Biochemist: The target is a DUF402 domain-containing protein from a Chloroflexota bacterium, possibly just one domain: MTPQRRFAAGEVVAWRNCPRDASGRHGPSFAIGMRVVRDEPGELVLYRGQGYPMRRRNSERGTVPGFRHQPVRRLLDGWAVVPEWSRSHVLLVMDPNGKHATSLFSNATTGAPEFWYVDLIGPVARRGACLDFLEDGLDVVIELDLRRWKFKDADELEWNVTNGVYNRAEADALYAEGEAAVAELIRSRARFEQWLAWTPDPSWEPPQMPAGWDAV

The starting binder is a nanobody: DVQLQESGGGSVQAGGSLTLSCTASGLDVDETSMGWYRQAPGKERELIATIISNGSTNYKDSVQGRFIITRDNTGDNTKSTVTLQMNRLKPEDTAVYYCNTLNFREAERTWGQGTRVTVSS

This is the structural model for those sequences.
């Protein structure tokens, strides 16, 4: 078996969100150009600053009032530029073979750390410069001091269960993985707290998307 | 195996209070979260509150400020008791409440038998 290529620090990758559509199939629907901070066995660290490129795949979507993410009914050909919407820098820390990615969100103006965020994802698939993850419909927001946390988008997950995109066992596993991810962050606090002082290389300007970022 | 002993259910008028209790044994306290789900007639089981061994908590929005979860791990790494204080109860809180544990290393959840709570208007 040939080992997967590791990315060098500063290298640009396409971090690609692959949600389930109405039929339960996964495909890339949103892409963010990110810089690699570290790529070692068991630890992948990515950085997104302001101005970093974002693309949305053309799609047919639902219109559920109040949902942050409208359900994807069908992915279409082509991509659109997504305007800058974030006031945060994001540092993602994960085991790429694990079931979640933990992010530190920091204020883009002041640099101050604000909160931890957990995305519940499947193992990251590497395809050239693309890093594809299977987005599941549940996230966790954790206070910086780790004393309180909340599930986020649980109403969207429950809607997807009702509409057959997820079954109850899959949804239950996501809640369990979310709880486990919080416990792991707390247990490994010292490892994650090293990132509170981390800052990006000042020469890092917003990158261009890497070659092949739009492959399907 | 993890064993759960639940208590504290019953009937109360709207505006009243109840306390649910759950003792889990046969677990590794530091590797386990505990909490409650509830299931109203005809509805799916829903998460109400969770507490991690270090005291970190999560609440469903509709009960935050009214329900208080606490956890007592005194003296024995294999046994933990959680308490759910339910205040200002509403008829909508009527459900069977299930204590549960999650073992983080094995990703295994254990469920209690359920405790009925009835809130009359």
């Amino acid at each position: 078996m040939t080992p997967q290529r590791r990315f060098a620090a500063g290298e640009v990758v396409a971090w690609r969100n692959c949600p389930r559509d109405a039929s339960g199939r996964h495909g890339p629907s949103f892409a963010i150009g990110m810089r690699v901070v570290r790529d070692e066995p068991g630890e992948l660290v990515l950085y997104r600053g302001q101005g970093y490129p974002m693309r949305r795949r053309n799609s047919e979507r639902g219109t559920v009032p109040g949902f942050r993410h409208q359900p994807v009914r069908r992915l279409l050909d082509g991509w659109a530029v997504v305007p800058e919407w974030s006031r945060s820098h994001v540092l993602l820390v994960m085991d790429p073979n694990g079931k979640h990615a933990t992010s530190l969100f920091s204020n883009a103006t002041t640099g101050a750390p604000e909160f931890w965020y957990v995305d519940l994802i499947g193992p990251v698939a590497r395809r050239g410069a693309c890093l594809d993850f299977l987005e599941d419909g549940l996230d966790v927001v954790i206070e910086l001091d780790l004393r309180r946390w909340k599930f986020k988008d649980a109403d969207e997950l429950e809607w997807n269960v009702t509409n057959g995109v997820y079954n109850r066992a899959e949804a239950d596993a996501l809640y369990a993985e979310g709880e486990a991810a919080v416990a792991e962050l707390i247990r490994s606090r010292a490892r994650f707290e090293q990132w509170l002082a981390w800052t990006p290389d000042p020469s890092w300007e917003p990158p261009q998307m890497p070659a092949g970022w739009d492959a399907v | 195996d993890v064993q759960l002993q639940e208590s504290g259910g019953g009937s109360v008028q709207a505006g009243g209070s109840l306390t649910l209790s759950c003792t889990a044994s046969g677990l590794d306290v530091d590797e386990t979260s505990m909490g409650w789900y509830r299931q109203a007639p005809g509805k799916e089981r829903e998460l109400i509150a969770t507490i991690i061994s270090n005291g970190s908590t999560n609440y469903k929005d509709s009960v935050q400020g009214r329900f208080i979860i606490t956890r007592d791990n005194t003296g024995d790494n294999t046994k933990s008791t959680v308490t759910l204080q339910m205040n200002r109860l509403k008829p909508e809180d009527t459900a069977v409440y299930y204590c549960n544990t999650l073992n983080f290393r094995e990703a295994e959840r254990t469920w209690g038998q359920g405790t009925r709570v009835t809130v009359s208007s």

Where does it sit?

Structural biologist: Across the target's L146–R148 loop, its W149–F151 strand and a helical stretch from R168 to R187, including E179 and I186. CDR2 runs along the strand, CDR3 lies against the helical surface, and the binder's S33 and R109 both meet E179. Numbering is sequential along each chain, not an antibody scheme, and every residue we discuss above 121 is the target's. All structures, and all gains or losses in binding, are computed rather than measured.

Biochemist: Does the S56L candidate bind more tightly than its parent, the starting design?

Structural biologist: No, it is predicted to bind far less tightly. S56 in CDR2 hydrogen-bonds to the backbone of L146 and R147. Leucine has no hydroxyl to offer, and no reliable pose emerges.

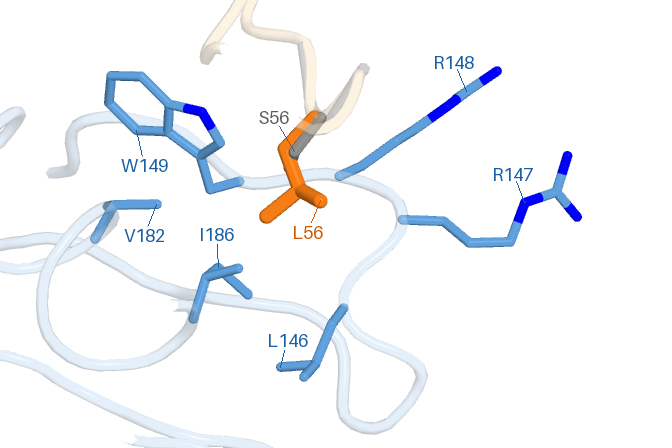
S56L beside target L146–W149, V182 and I186, with the old side chain gray, the new one orange and target residues blue. Dashes in these pictures mark polar contacts in a single prediction; the text follows the consensus of the predictions, so the two can differ.

Biochemist: Before I order F104Y with R109Y, does the pair hurt binding?

Structural biologist: Yes, predicted binding suffers badly. In CDR3, F104 rests on E179, A180 and A183, while R109 forms a salt bridge with E179. Tyrosine cannot supply that charge, but the pose is uncertain and neither mutation can be singled out.

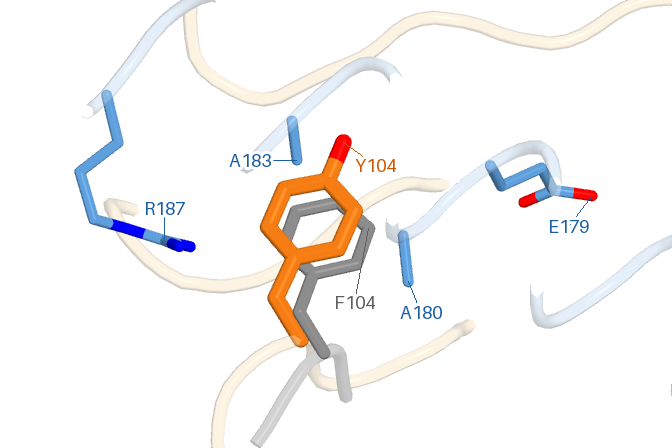
F104Y laid onto the parent's pose, near target E179, A180, A183 and R187.

Biochemist: Does S33T with Y59D reduce affinity?

Structural biologist: Yes, sharply, in the prediction. S33 in CDR1 hydrogen-bonds to E179, and the backbone of Y59 in CDR2 to K150. Added bulk at 33 or negative charge at 59 might interfere, but there is no dependable pose to tell us.

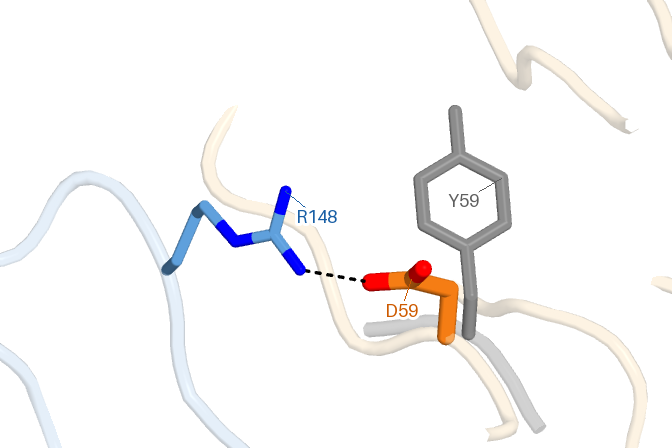
Y59D near target R148.

Biochemist: Would E31Y hurt how the binder sticks?

Structural biologist: Yes, it's predicted to hurt a lot. E31 in CDR1 pairs with R187. Losing that salt bridge may be why the candidate finds no convincing placement.

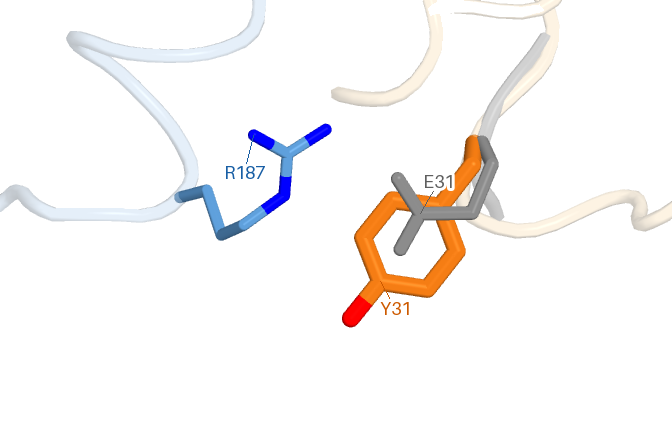
E31Y laid onto the parent's pose, near target R187.

Biochemist: Does R109S bind more tightly than the parent?

Structural biologist: No, far less tightly by the computation, with no trustworthy pose. Serine is short and neutral, so it cannot replace arginine's salt bridge to E179.

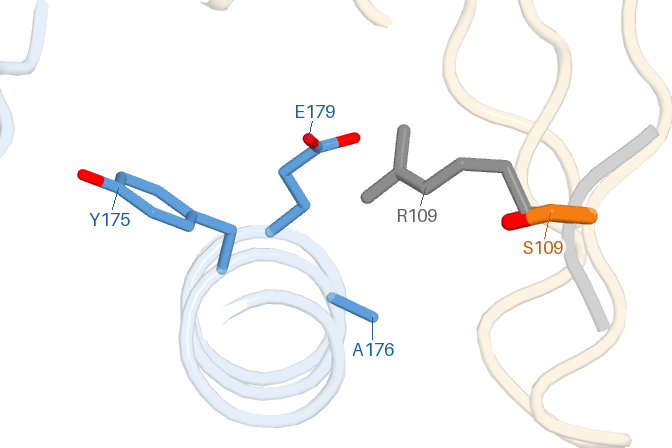
R109S laid onto the parent's pose, near target Y175, A176 and E179.

Biochemist: Before A107L goes on the order sheet, does it hurt?

Structural biologist: No, it is predicted to help greatly, and it becomes the parent. A107 in CDR3 has no consistent contact, whereas leucine just brushes A176, E177 and A180. Elsewhere, binder I52 gains V182 and N58 loses its hydrogen bond to the W149 backbone. Leucine may suit this alanine-rich surface, though such light contact hardly explains so large a gain.

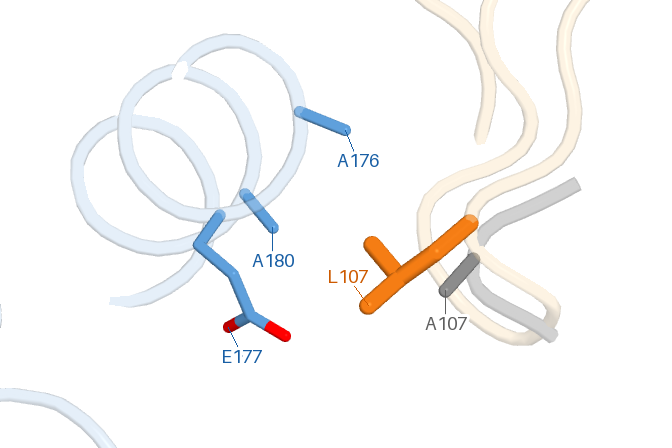
A107L near target A176, E177 and A180.

Biochemist: Does S33N reduce affinity?

Structural biologist: Yes, predicted affinity falls steeply. The hydrogen bond to E179 gives way to glancing contact with E179, A180 and A183, and F104 loses its packing against E179. Asparagine is polar too, but probably too large here.

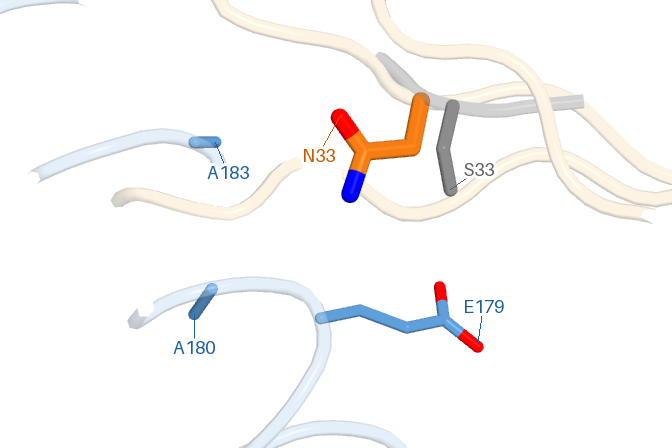
S33N near target E179, A180 and A183.

Biochemist: Would F104K hurt?

Structural biologist: Yes, it's expected to hurt badly, and the pose becomes uncertain. Phenylalanine covers E179, A180 and A183 with a flat, nonpolar face. A flexible, charged lysine presumably covers them poorly, despite the nearby glutamate.

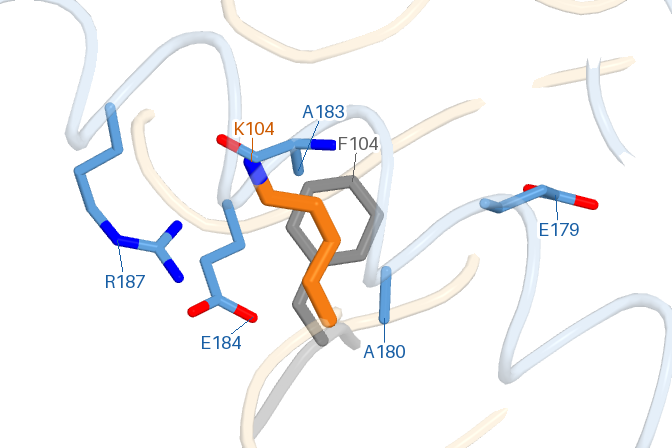
F104K laid onto the parent's pose, near target E179, A180, A183, E184 and R187.

Biochemist: Does the candidate with T50S and L107I bind more tightly?

Structural biologist: No, it is modelled as binding less tightly. Position 50 in CDR2 trades packing on W149 for a hydrogen bond to E179, while I107 settles against A176. Threonine's methyl may be missed, but either mutation could be responsible.

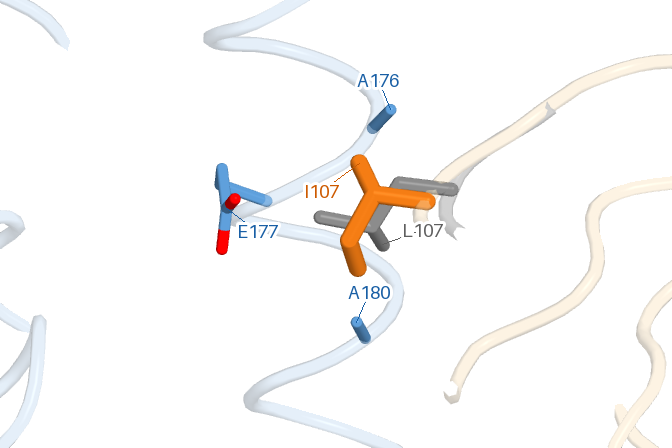
L107I near target A176, E177 and A180.

Biochemist: Before I order S56L on the L107 parent, does it hurt?

Structural biologist: Yes, predicted binding suffers severely. This time there is a pose: leucine contacts L146 through W149, V182 and I186, but serine's hydrogen bonds to the loop backbone are gone. The added packing apparently cannot pay for them.

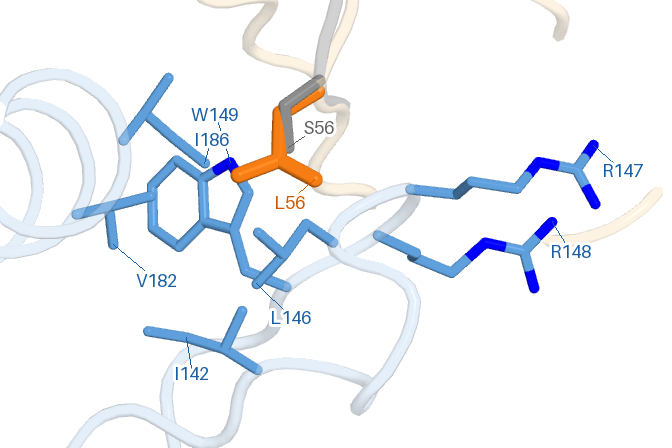
S56L among target I142, L146–W149, V182 and I186.

Biochemist: Does I52L with N58K reduce affinity?

Structural biologist: Yes, computed affinity drops a long way. In CDR2, I52 nestles against W149, V182 and A183, and N58 also lies on W149. Altered branching or a positive charge near K150 could disturb this, but without a reliable pose the cause stays open.

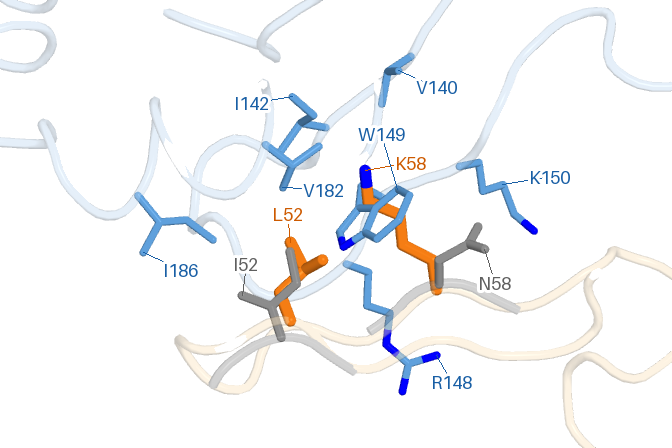
I52L and N58K laid onto the parent's pose, near target R148–K150, V182 and I186.

Biochemist: Would Y59S with L107I hurt?

Structural biologist: Yes, it's predicted to hurt. Position 59 loses its backbone hydrogen bond to K150. That outcome comes despite I107 packing against A176 and E177, S33 packing against E179, and N58 regaining its bond to W149. Both L107I candidates fall behind, but each carries a second mutation.

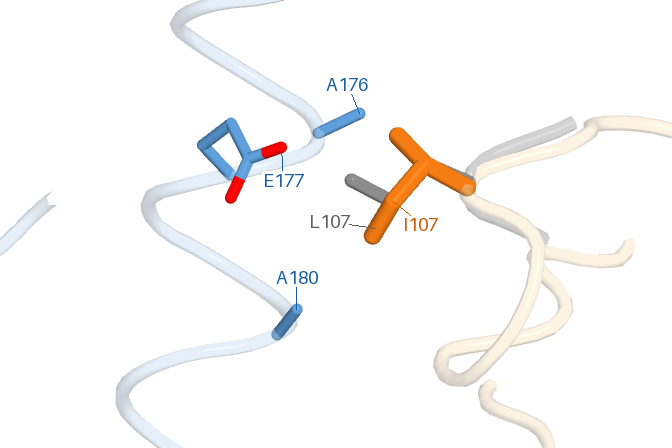
L107I beside target A176, E177 and A180.

Biochemist: Does R109P bind more tightly than the parent?

Structural biologist: No, the prediction is far weaker binding, with no credible pose. Proline removes the salt bridge to E179 and may also distort CDR3.

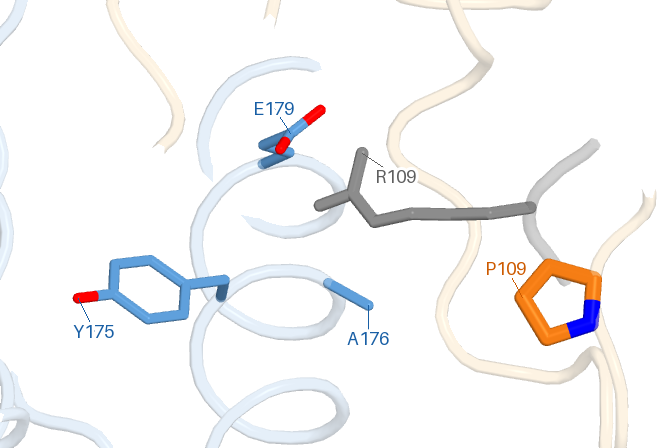
R109P laid onto the parent's pose, near target Y175, A176 and E179.

Biochemist: Before I add S53G to the order, does it hurt?

Structural biologist: No, it is predicted to help, so we carry it forward. Neither serine nor glycine here steadily touches the target. However, I52 picks up I186 as N54 releases it, and S56 loses its bond to the R147 backbone. Glycine may let CDR2 settle differently.

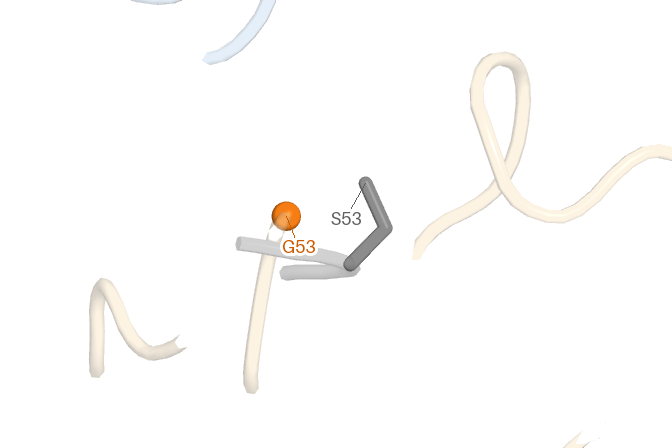
S53G, with no target residue close enough to be drawn.

Biochemist: Does T57W with N58Q reduce affinity?

Structural biologist: No, it raises predicted affinity, and both mutations join the parent. W57 keeps the backbone-to-backbone hydrogen bonds with R147 and W149 and adds packing against R148, a good partner for an aromatic ring. Q58 gives up asparagine's bond to the W149 backbone but reaches F151 as well as W149. T50 also gains contact with E179. The credit belongs to the pair.

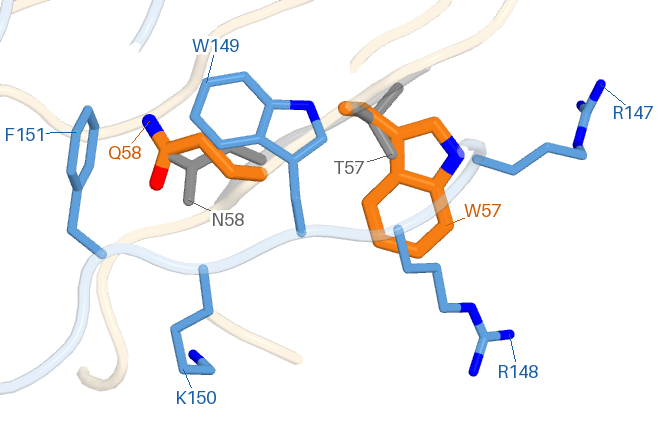
T57W and N58Q along target R147–F151.

Biochemist: Would R109K hurt?

Structural biologist: Yes, it's expected to. Lysine keeps the charge yet loses the E179 salt bridge, only grazing D172 and A176. Arginine's reach and forked tip seem to matter.

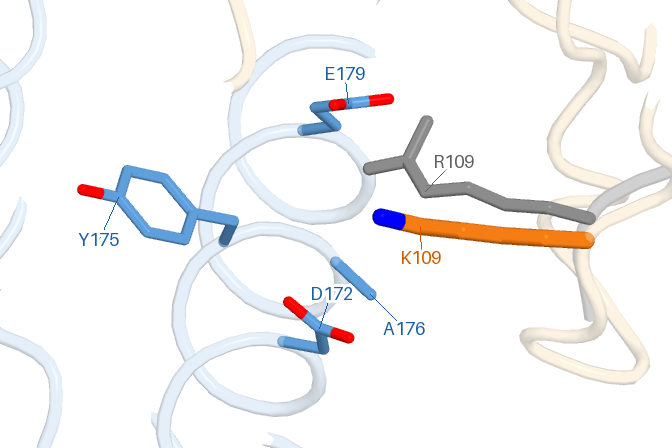
R109K near target D172, Y175, A176 and E179.

Biochemist: Does Q58R bind more tightly than the parent?

Structural biologist: No, far less tightly, as modelled. Arginine still lies on W149 and F151, and W57 even adds R147, so the contacts don't explain it. Positive charge beside this basic stretch may be unfavorable, which would also fit the N58K candidate.

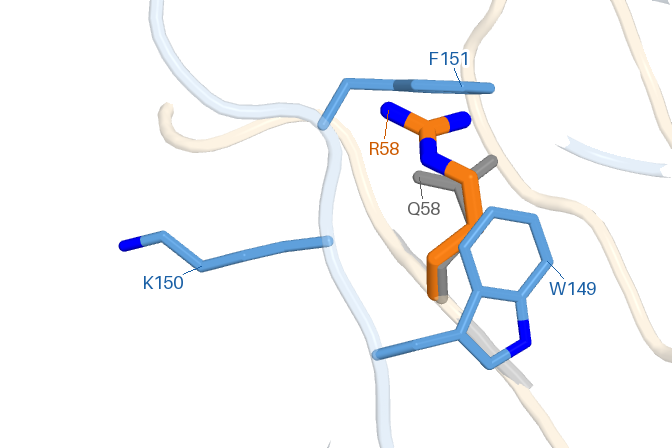
Q58R near target W149, K150 and F151.

Biochemist: Which design comes out best overall?

Structural biologist: The one carrying S53G, T57W, N58Q and A107L. It is predicted to bind far better than the start, with a confidently modelled interface. Its sequence is: DVQLQESGGGSVQAGGSLTLSCTASGLDVDETSMGWYRQAPGKERELIATIIGNGSWQYKDSVQGRFIITRDNTGDNTKSTVTLQMNRLKPEDTAVYYCNTLNFRELERTWGQGTRVTVSS

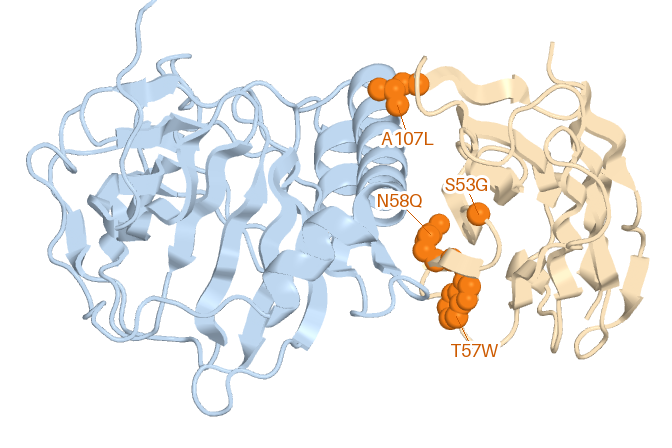
The final complex, with the target pale blue, the binder pale orange and side chains that differ from the start as orange spheres.

Biochemist: So what does this target want from a binder?

Structural biologist: Around E179, the predictions favor a small hydroxyl at binder position 33, arginine at 109 and nonpolar cover from L102 and F104. They favor leucine over alanine at 107, although it makes no firm contact in the final complex.

Along the loop and strand, they favor serine at 56 for hydrogen bonding, glycine at 53, and W57 with Q58 for packing while the backbones stay paired. T50 and I52 cover W149, with I52 also reaching V182, A183 and I186. From the framework, L47 lies against F151 and Y175, while E44 and D61 pair with R168 and K150, though none of these three is varied here.

The predictions argue against leucine at 56, asparagine at 33, tyrosine at 31, positive charge at 58 or 104, and replacing R109, even with lysine. Extra contacts alone are a poor guide, especially when they cost a hydrogen bond or salt bridge.